Tuning a minibinder against an Arcobacteraceae thioredoxin

The target is a thioredoxin from Arcobacteraceae, a member of a protein family known for thiol-disulfide exchange. The binding site lies near the end of its chain, where a strand, a loop and a helix present nonpolar side chains bordered by charged ones.

Target sequence: MQFKKITFLTILSIVLLTGCGDSKHKEEGKVKAEIKTQFQLNNIDGTTININKKDDKVIVDEFKNKVILLDFFATWCEPCQAEIPQLNNLQENYANNFKIISVAMPEKDGSLPTTDSLKEFKEKYNVSYPIVNGKEVSELSQSFGGIKTIPTIMVIDTKGNIKENYIGVVPEEMLEVDIKKALGK

Starting binder: QLAALFKRQGERLQYAFNALLNATGDDAAEDRRLFRRALRAYEEDNDEEFDRTFRELAERIERRQQ

Here is the predicted structure of the unmutated complex.
């Protein structure tokens, strides 16, 4: 072990202890920073979808007690486009207990996709499940540590536990297994 | 090695699926049978069968990539 590293850690610890009335911060509970836990997203059909994320639990108010698949995509993403038929099959086959919500990430230039462009996308690719957009998409993405690669797919059980978080392409048969396991089947 | 980096069984299956995506021939057919056996073990929460089957599958994939 490097003696200079040990010295640095010791000094840092002392500074934290001596500078820290902060070590007692919990009892003063002054400014509970705005840990954003609620996200209102715009469904392109004109309704809203409300997502509550606290710690590792994710609850979608409009679809409580369902397994949720969050699909982070963009209109320009060819692998995302290629997955749509598989996602349509899953949505149809599990419609009573399962809901896909696809979250539209920014265009390549960083602009927010418009509702009209997403309606065109939904019709062009025959998307059978909700597409959501809005300014709170970036905040939702940050609540997961920042979605850096698309597609990103999360499977969330009926109690709001994230059971799987896939970066990149995932075959229908694997997602089907994940949905069934999340349903307790 | 790469298989060892993935902690969740789902991630391991995703890795194997992508490695087999356009594979052809009799060896690829056997690897796909092993993939489906591992997927079934994953579905059934049979961790012992999953680990055994996935280890064999991962070794076969790595040999093919050499």
């Amino acid at each position: 072990m490097q003696f200079k590293k040990i010295t640095f850690l010791t000094i840092l610890s002392i500074v934290l202890l001596t500078g820290c009335g902060d070590s007692k911060h919990k009892e003063e509970g002054k400014v509970k920073a705005e840990i954003k836990t609620q996200f209102q997203l715009n469904n392109i059909d004109g309704t809203t979808i409300n997502i509550n994320k606290k710690d590792d639990k994710v609850i979608v108010d409009e679809f409580k007690n369902k397994v949720i698949l969050l699909d982070f995509f963009a209109t320009w993403c060819e692998p995302c486009q290629a997955e749509i038929p598989q996602l349509n099959n899953l949505q149809e086959n599990y419609a009573n207990n399962f809901k896909i919500i696809s979250v539209a990430m920014p265009e390549k230039d960083g602009s927010l996709p418009t509702t009209d462009s997403l309606k065109e996308f939904k019709e062009k690719y025959n998307v059978s499940y909700p597409i959501v957009n809005g300014k709170e998409v970036s905040e939702l993405s940050q609540s997961f540590g920042g979605i850096k690669t698309i597609p990103t797919i999360m499977v969330i059980d009926t109690k709001g536990n994230i059971k799987e978080n896939y970066i990149g392409v995932v075959p229908e048969e694997m997602l089907e297994v994940d949905i069934k396991k999340a349903l307790g089947k | 090695q790469l298989a060892a980096l993935f902690k969740r069984q789902g991630e391991r299956l995703q890795y194997a699926f992508n490695a087999l995506l356009n594979a052809t021939g009799d060896d690829a057919a056997e690897d796909r049978r092993l993939f489906r056996r591992a997927l079934r073990a994953y579905e059934e929460d049979n961790d012992e069968e999953f680990d055994r089957t996935f280890r064999e599958l991962a070794e076969r994939i790595e040999r093919r990539q050499q």

The binder has 66 residues, so every higher residue number below belongs to the target. All structures and outcomes come from comparing computed models, and none is measured. Each variant is built on and judged against the baseline, the best design so far.

Is the binder with L13Y and F17V predicted to be weaker or stronger?

Result: Much weaker, with no reliable placement in the model. In the baseline, L13 rests against target M174 and F17 against P171. A bulkier, more polar tyrosine and a shorter valine may spoil this nonpolar fit, though their effects cannot be separated.

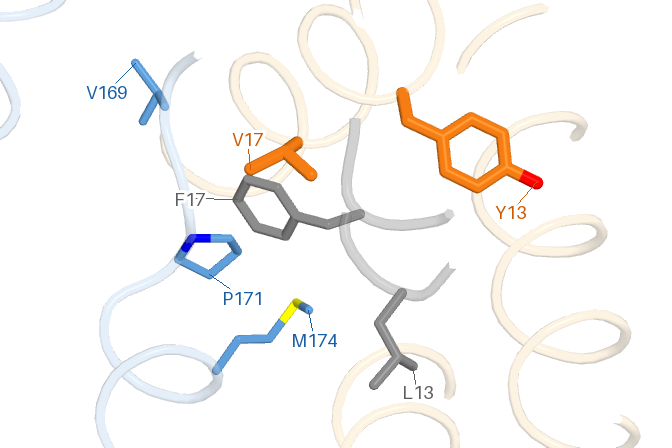
L13Y and F17V are shown with old side chains in gray, new ones in orange, and target V169, P171 and M174 in blue. The close-ups each come from a single predicted structure, whose polar contacts are dashed; the text goes by what most predictions agree on, which may be fewer bonds.

Is modelled binding tighter or looser after Q14L, L39I and Y42Q?

Result: Far looser, and the predicted pose is uncertain. Leucine cannot reproduce the hydrogen bonds from Q14 to the backbone of target I167 and V169. Isoleucine reshapes a contact with E173, M174 and V177, while glutamine may fall short of Y42's partners, E164 and D178. Any of these could contribute.

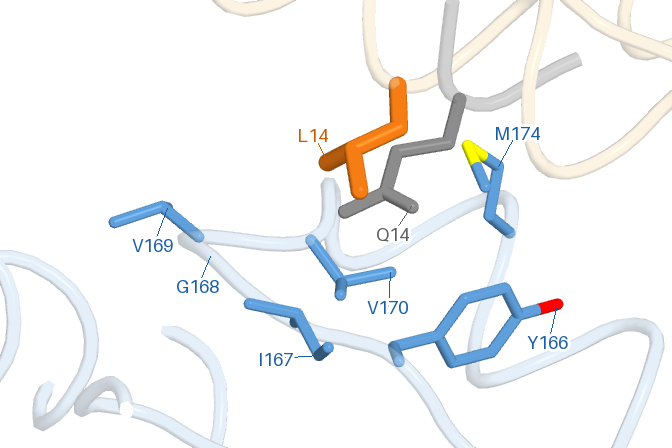
Q14L appears beside target Y166 through V170 and M174.

What, is the predicted effect of Q14N on binding?

Result: Neutral, so the baseline stays. The shorter amide keeps Y166 and the hydrogen bond to I167, adds packing against V170, and leaves the V169 backbone to binder N18. Such gains may offset losses elsewhere, including the salt bridge from E43 to target K180.

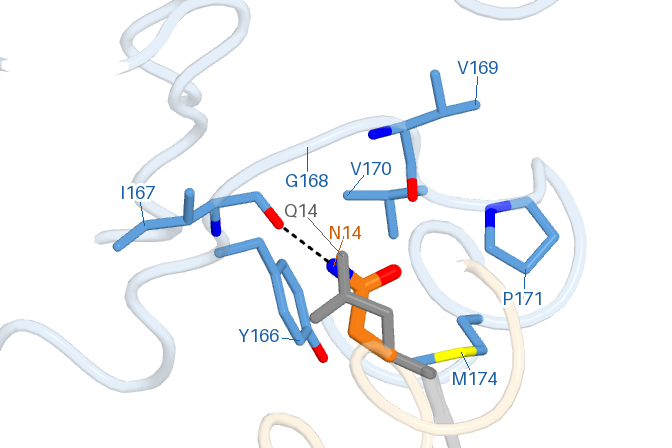
Q14N is drawn with target Y166 through P171 and M174.

Is predicted binding diminished in the variant with K7P, Q14N and N22G?

Result: No, it is enhanced, and this becomes the baseline. N14 now lies against Y166, V170 and M174 and bonds to the V169 backbone, while the backbones of binder G10 and E11 bond to E164. Positions 7 and 22 make no lasting target contact before or after. Since Q14N alone is neutral, these loop mutations probably contribute, perhaps because proline restricts the backbone or glycine eases a turn.

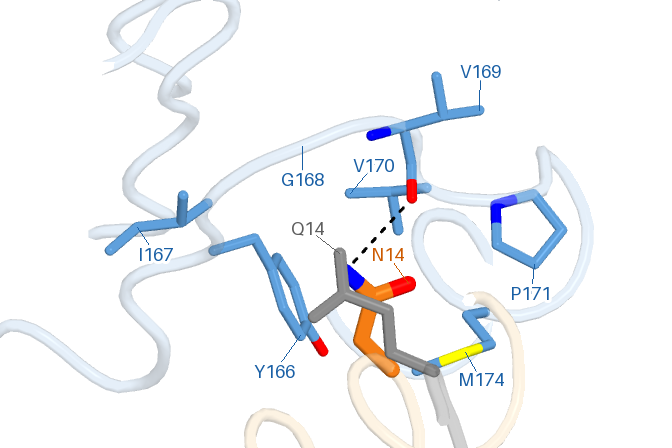
This variant's Q14N is shown with target residues including Y166, V169, V170 and M174.

How does the variant with N14Q and N46D compare with the baseline in predicted affinity?

Result: It outperforms the baseline and replaces it, keeping P7 and G22. The restored glutamine reaches the backbone of both I167 and V169. R8 regains its salt bridge to E164 and hydrogen bond to N165, as G10 and E11 let go. Position 46 has no steady target contact in either form, but N46D may still share the credit.

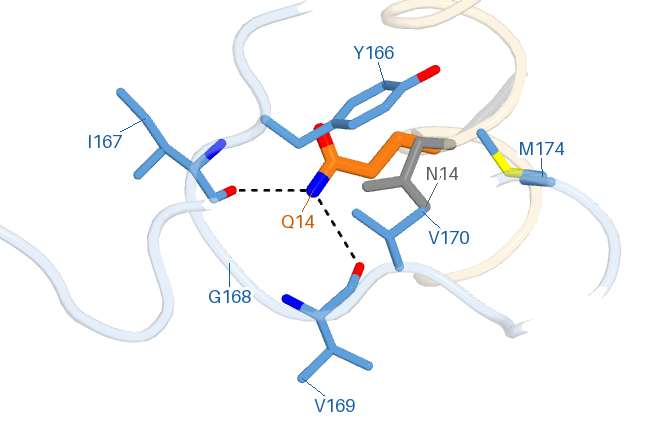
N14Q is shown near target Y166, I167 and V169, with the old binder laid onto the new pose.

After R8Q and R36H, is the binder expected to attach better?

Result: No, about as before, and neither mutation is kept. Q8 only grazes E164, giving up the salt bridge and the bond to N165. H36 forms a hydrogen bond to E173, which arginine hardly reached, so loss and gain may cancel.

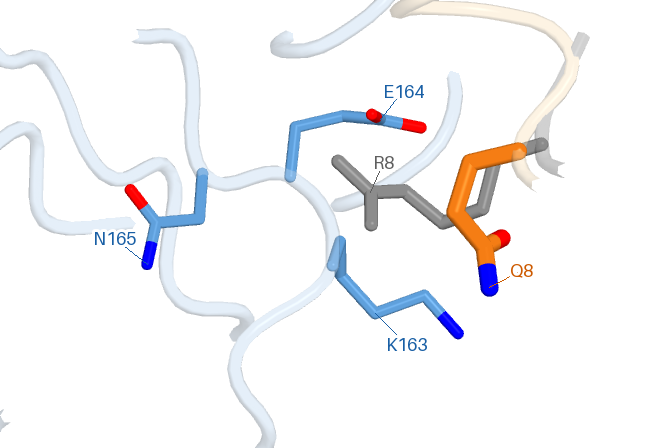
R8Q appears with target K163, E164 and N165.

Is the binder with E11P and Q14E predicted to be weaker or stronger?

Result: Much weaker, with no dependable pose. E11 only brushes Y166 in the baseline, but proline could disturb the first helix. Glutamate at 14 lacks the amide group that can donate hydrogen bonds to the target backbone.

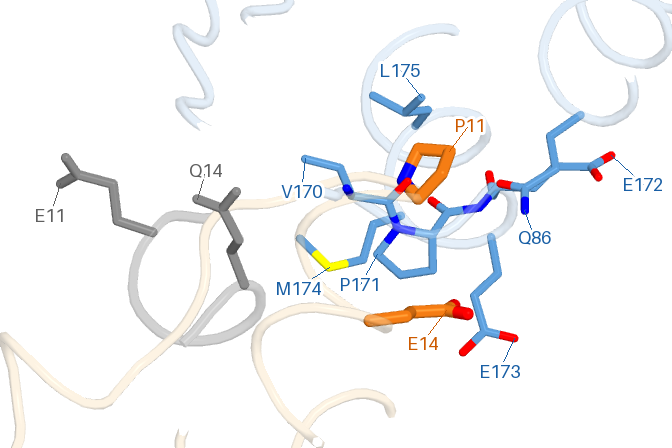
E11P and Q14E are overlaid on the earlier pose, with target Q86 and V170 through L175.

Is modelled binding tighter or looser after R36H, L39K and Y42F?

Result: Far looser, and the model cannot place the binder with confidence. R36H was tolerated alongside R8Q, so suspicion falls on the others. Lysine brings charge to where L39 meets M174 and V177, and phenylalanine lacks the hydroxyl that Y42 offers E164 and D178.

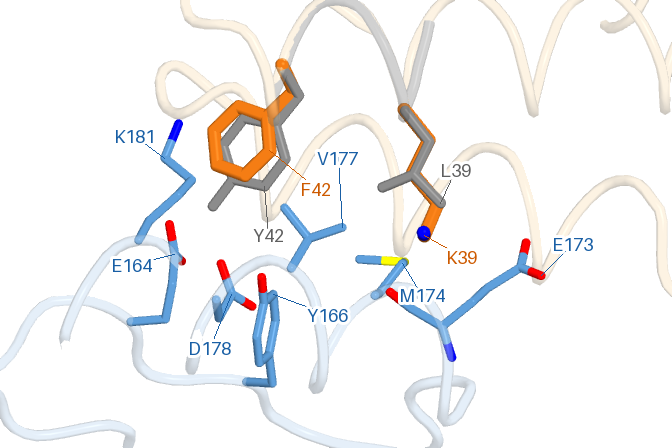
L39K and Y42F are overlaid on the earlier pose near target E164, M174, V177 and D178.

What is the predicted effect of E11S, L13G and D45Q on binding?

Result: Strongly negative, leaving the pose unresolved. Glycine removes the side chain that covers M174 and may loosen the helix, while glutamine cannot keep D45's salt bridge to K181. E11S alters only a glancing contact with Y166, but cannot be ruled out.

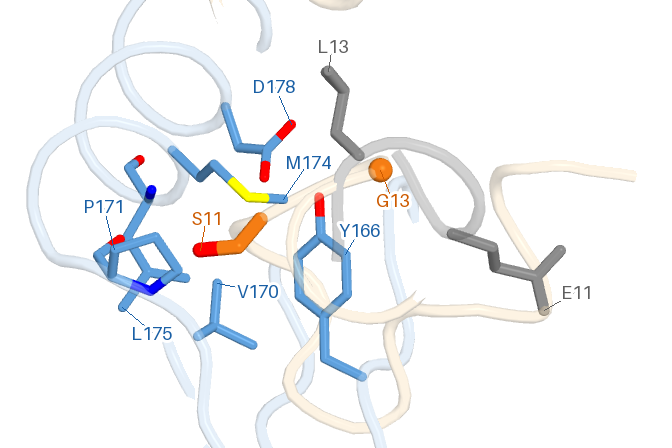
E11S and L13G are overlaid on the earlier pose near target Y166, P171 and M174.

Is predicted binding diminished in the E43K variant?

Result: Yes, diminished. Lysine still touches V177, but the salt bridge to K180 gives way to neighboring positive charges. Their repulsion may also explain why F35 loses contact with M174, and L39 with V177.

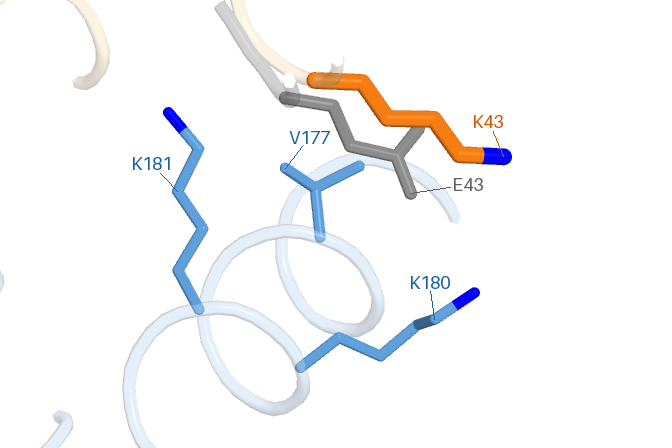
E43K is drawn with target V177, K180 and K181.

How does the variant with E11H, L13F and Q14N compare with the baseline in predicted affinity?

Result: It falls far short, with no trustworthy pose. Q14N was tolerated earlier, so the new rings, at 11 near Y166 and at 13 against M174, may fit poorly. The shorter amide could also cost more in this setting.

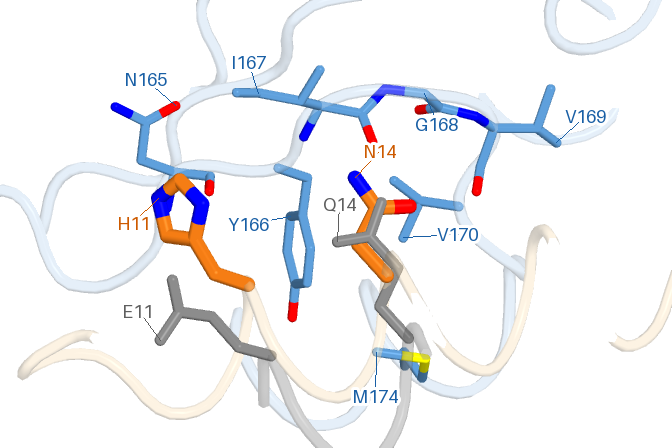
E11H and Q14N appear with target N165 through V170 and M174.

After F17Y, Y42V and E43K, is the binder expected to attach better?

Result: No, far less well, and its placement is uncertain. E43K is already unfavorable alone. In addition, valine cannot make Y42's hydrogen bonds to E164 and D178, and tyrosine adds a polar group to the ring that meets P171.

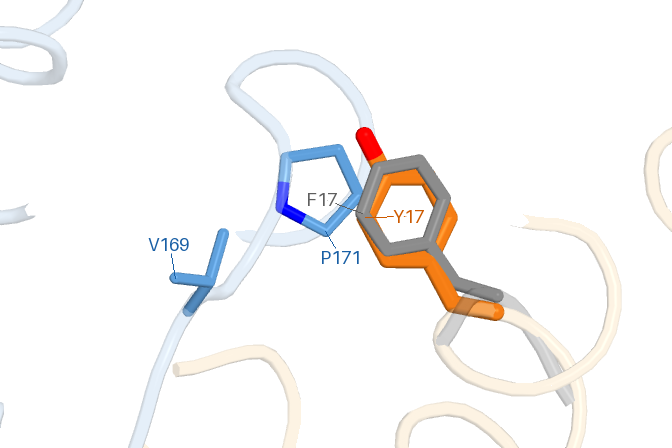
F17Y is overlaid on the earlier pose beside target V169 and P171.

Is the binder with Q14Y, N18W and F35K predicted to be weaker or stronger?

Result: Much weaker, without a settled pose. Large rings at 14 and 18 may crowd the target backbone around V169, where Q14 bonds and N18 makes only light contact. Lysine also replaces F35's nonpolar contact with M174 by a charged side chain.

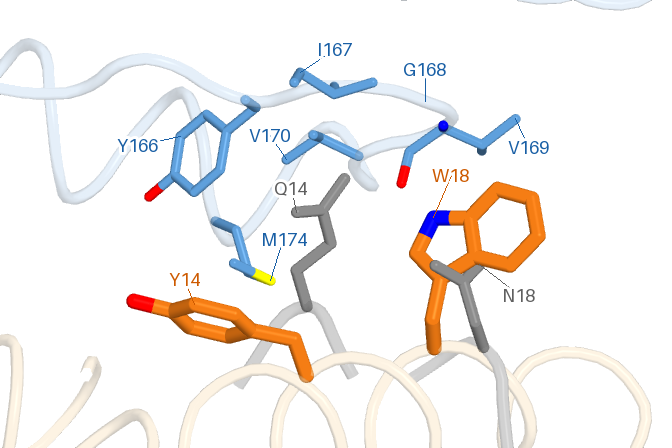
Q14Y and N18W are overlaid on the earlier pose near target Y166 through V170 and M174.

Is modelled binding tighter or looser after Y42R?

Result: Tighter in the model, and this becomes the baseline. Tyrosine's hydrogen bonds to E164 and D178 become salt bridges, while the packing and backbone hydrogen bond with K181 remain. Placing a positive charge between these acids appears to outweigh the lost packing against V177 and D178.

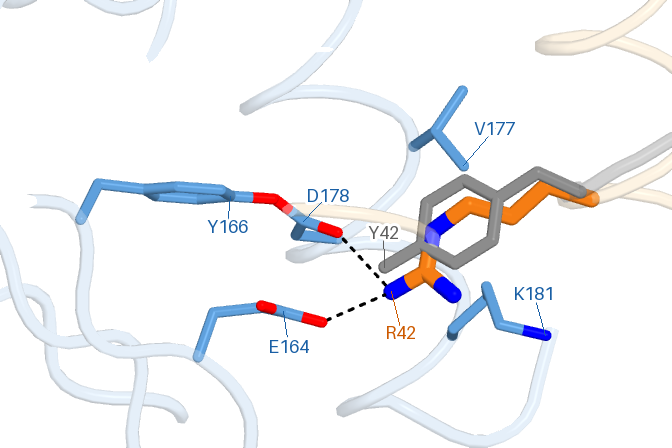
Y42R is shown with target E164, Y166, V177, D178 and K181.

What is the predicted effect of L13F, F17E and E43M on binding?

Result: Strongly negative, with no convincing placement. Phenylalanine adds bulk at M174, glutamate puts charge against nonpolar P171, and methionine cannot form a salt bridge with K180. Each is a plausible cost.

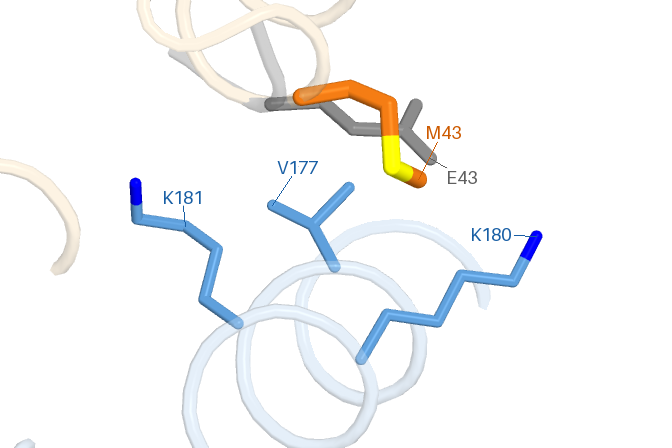
E43M appears beside target V177, K180 and K181.

Is predicted binding diminished in the variant with Q14N and A29R?

Result: Yes, greatly. N14 keeps the backbone bonds to I167 and V169 and adds packing against V170 and M174, while position 29 makes no steady target contact either way. R8 loses its links to E164 and N165, but a similar loss was tolerated with R8Q and R36H. The contacts do not explain so large a drop.

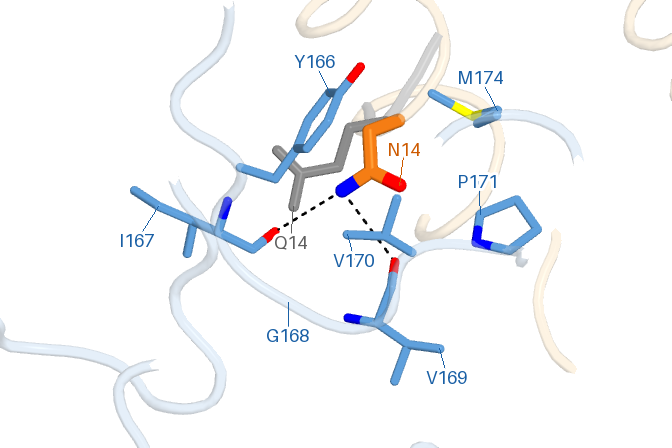
Q14N is shown near target Y166 through P171 and M174, with the old binder laid onto the new pose.

How does the F17M variant compare with the baseline in predicted affinity?

Result: It falls far short. Methionine still meets P171, but a flexible chain probably covers proline less well than a flat aromatic ring does. R8 also trades its salt bridge to E164 and hydrogen bond to N165 for simple packing against E164.

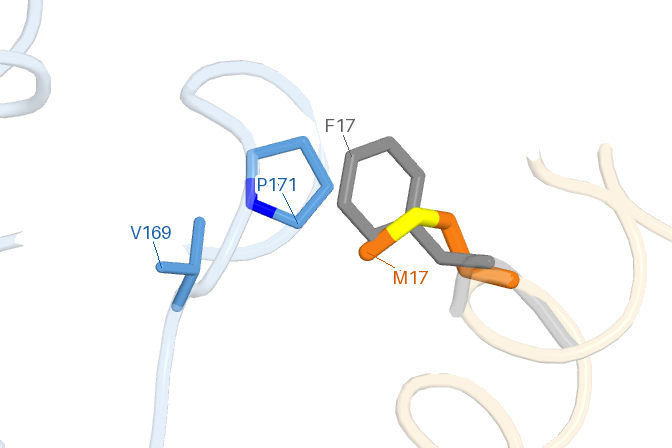
F17M is drawn with target V169 and P171.

The best design overall is the Y42R variant, which also carries K7P, N22G and N46D. It has a confidently modelled interface and is predicted to bind far better than the start.

Final binder: QLAALFPRQGERLQYAFNALLGATGDDAAEDRRLFRRALRAREEDDDEEFDRTFRELAERIERRQQ

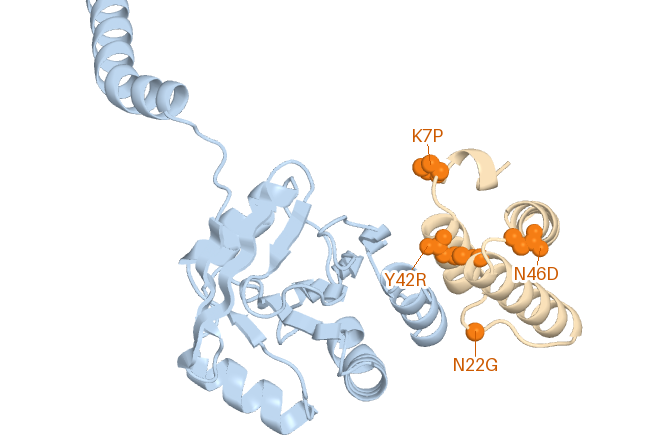
The final complex shows the target in pale blue and the binder in pale orange, with side chains that differ from the start as orange spheres.

For this target, the predictions favor a nonpolar center: F17 against P171, L13 and F35 against M174, and L39 across M174 and V177. Only the preference for phenylalanine over methionine at 17 is isolated; the rest is inferred from contacts and combined mutations. Position 14 suits a neutral amide that bonds to the backbone of I167 and V169, with glutamine more dependable than asparagine.

Around that center, they favor complementary charges, most clearly arginine at 42 for E164 and D178 and glutamate at 43 for K180. D45 pairs with K181, and R8 with E164, though R8 seems more replaceable. The loop residues P7, G22 and D46 accompany predicted gains without steady target contact. The models argue against lysine facing K180 and against combinations that put charge on the nonpolar patch, resize its side chains, or bring proline or glycine into the first helix.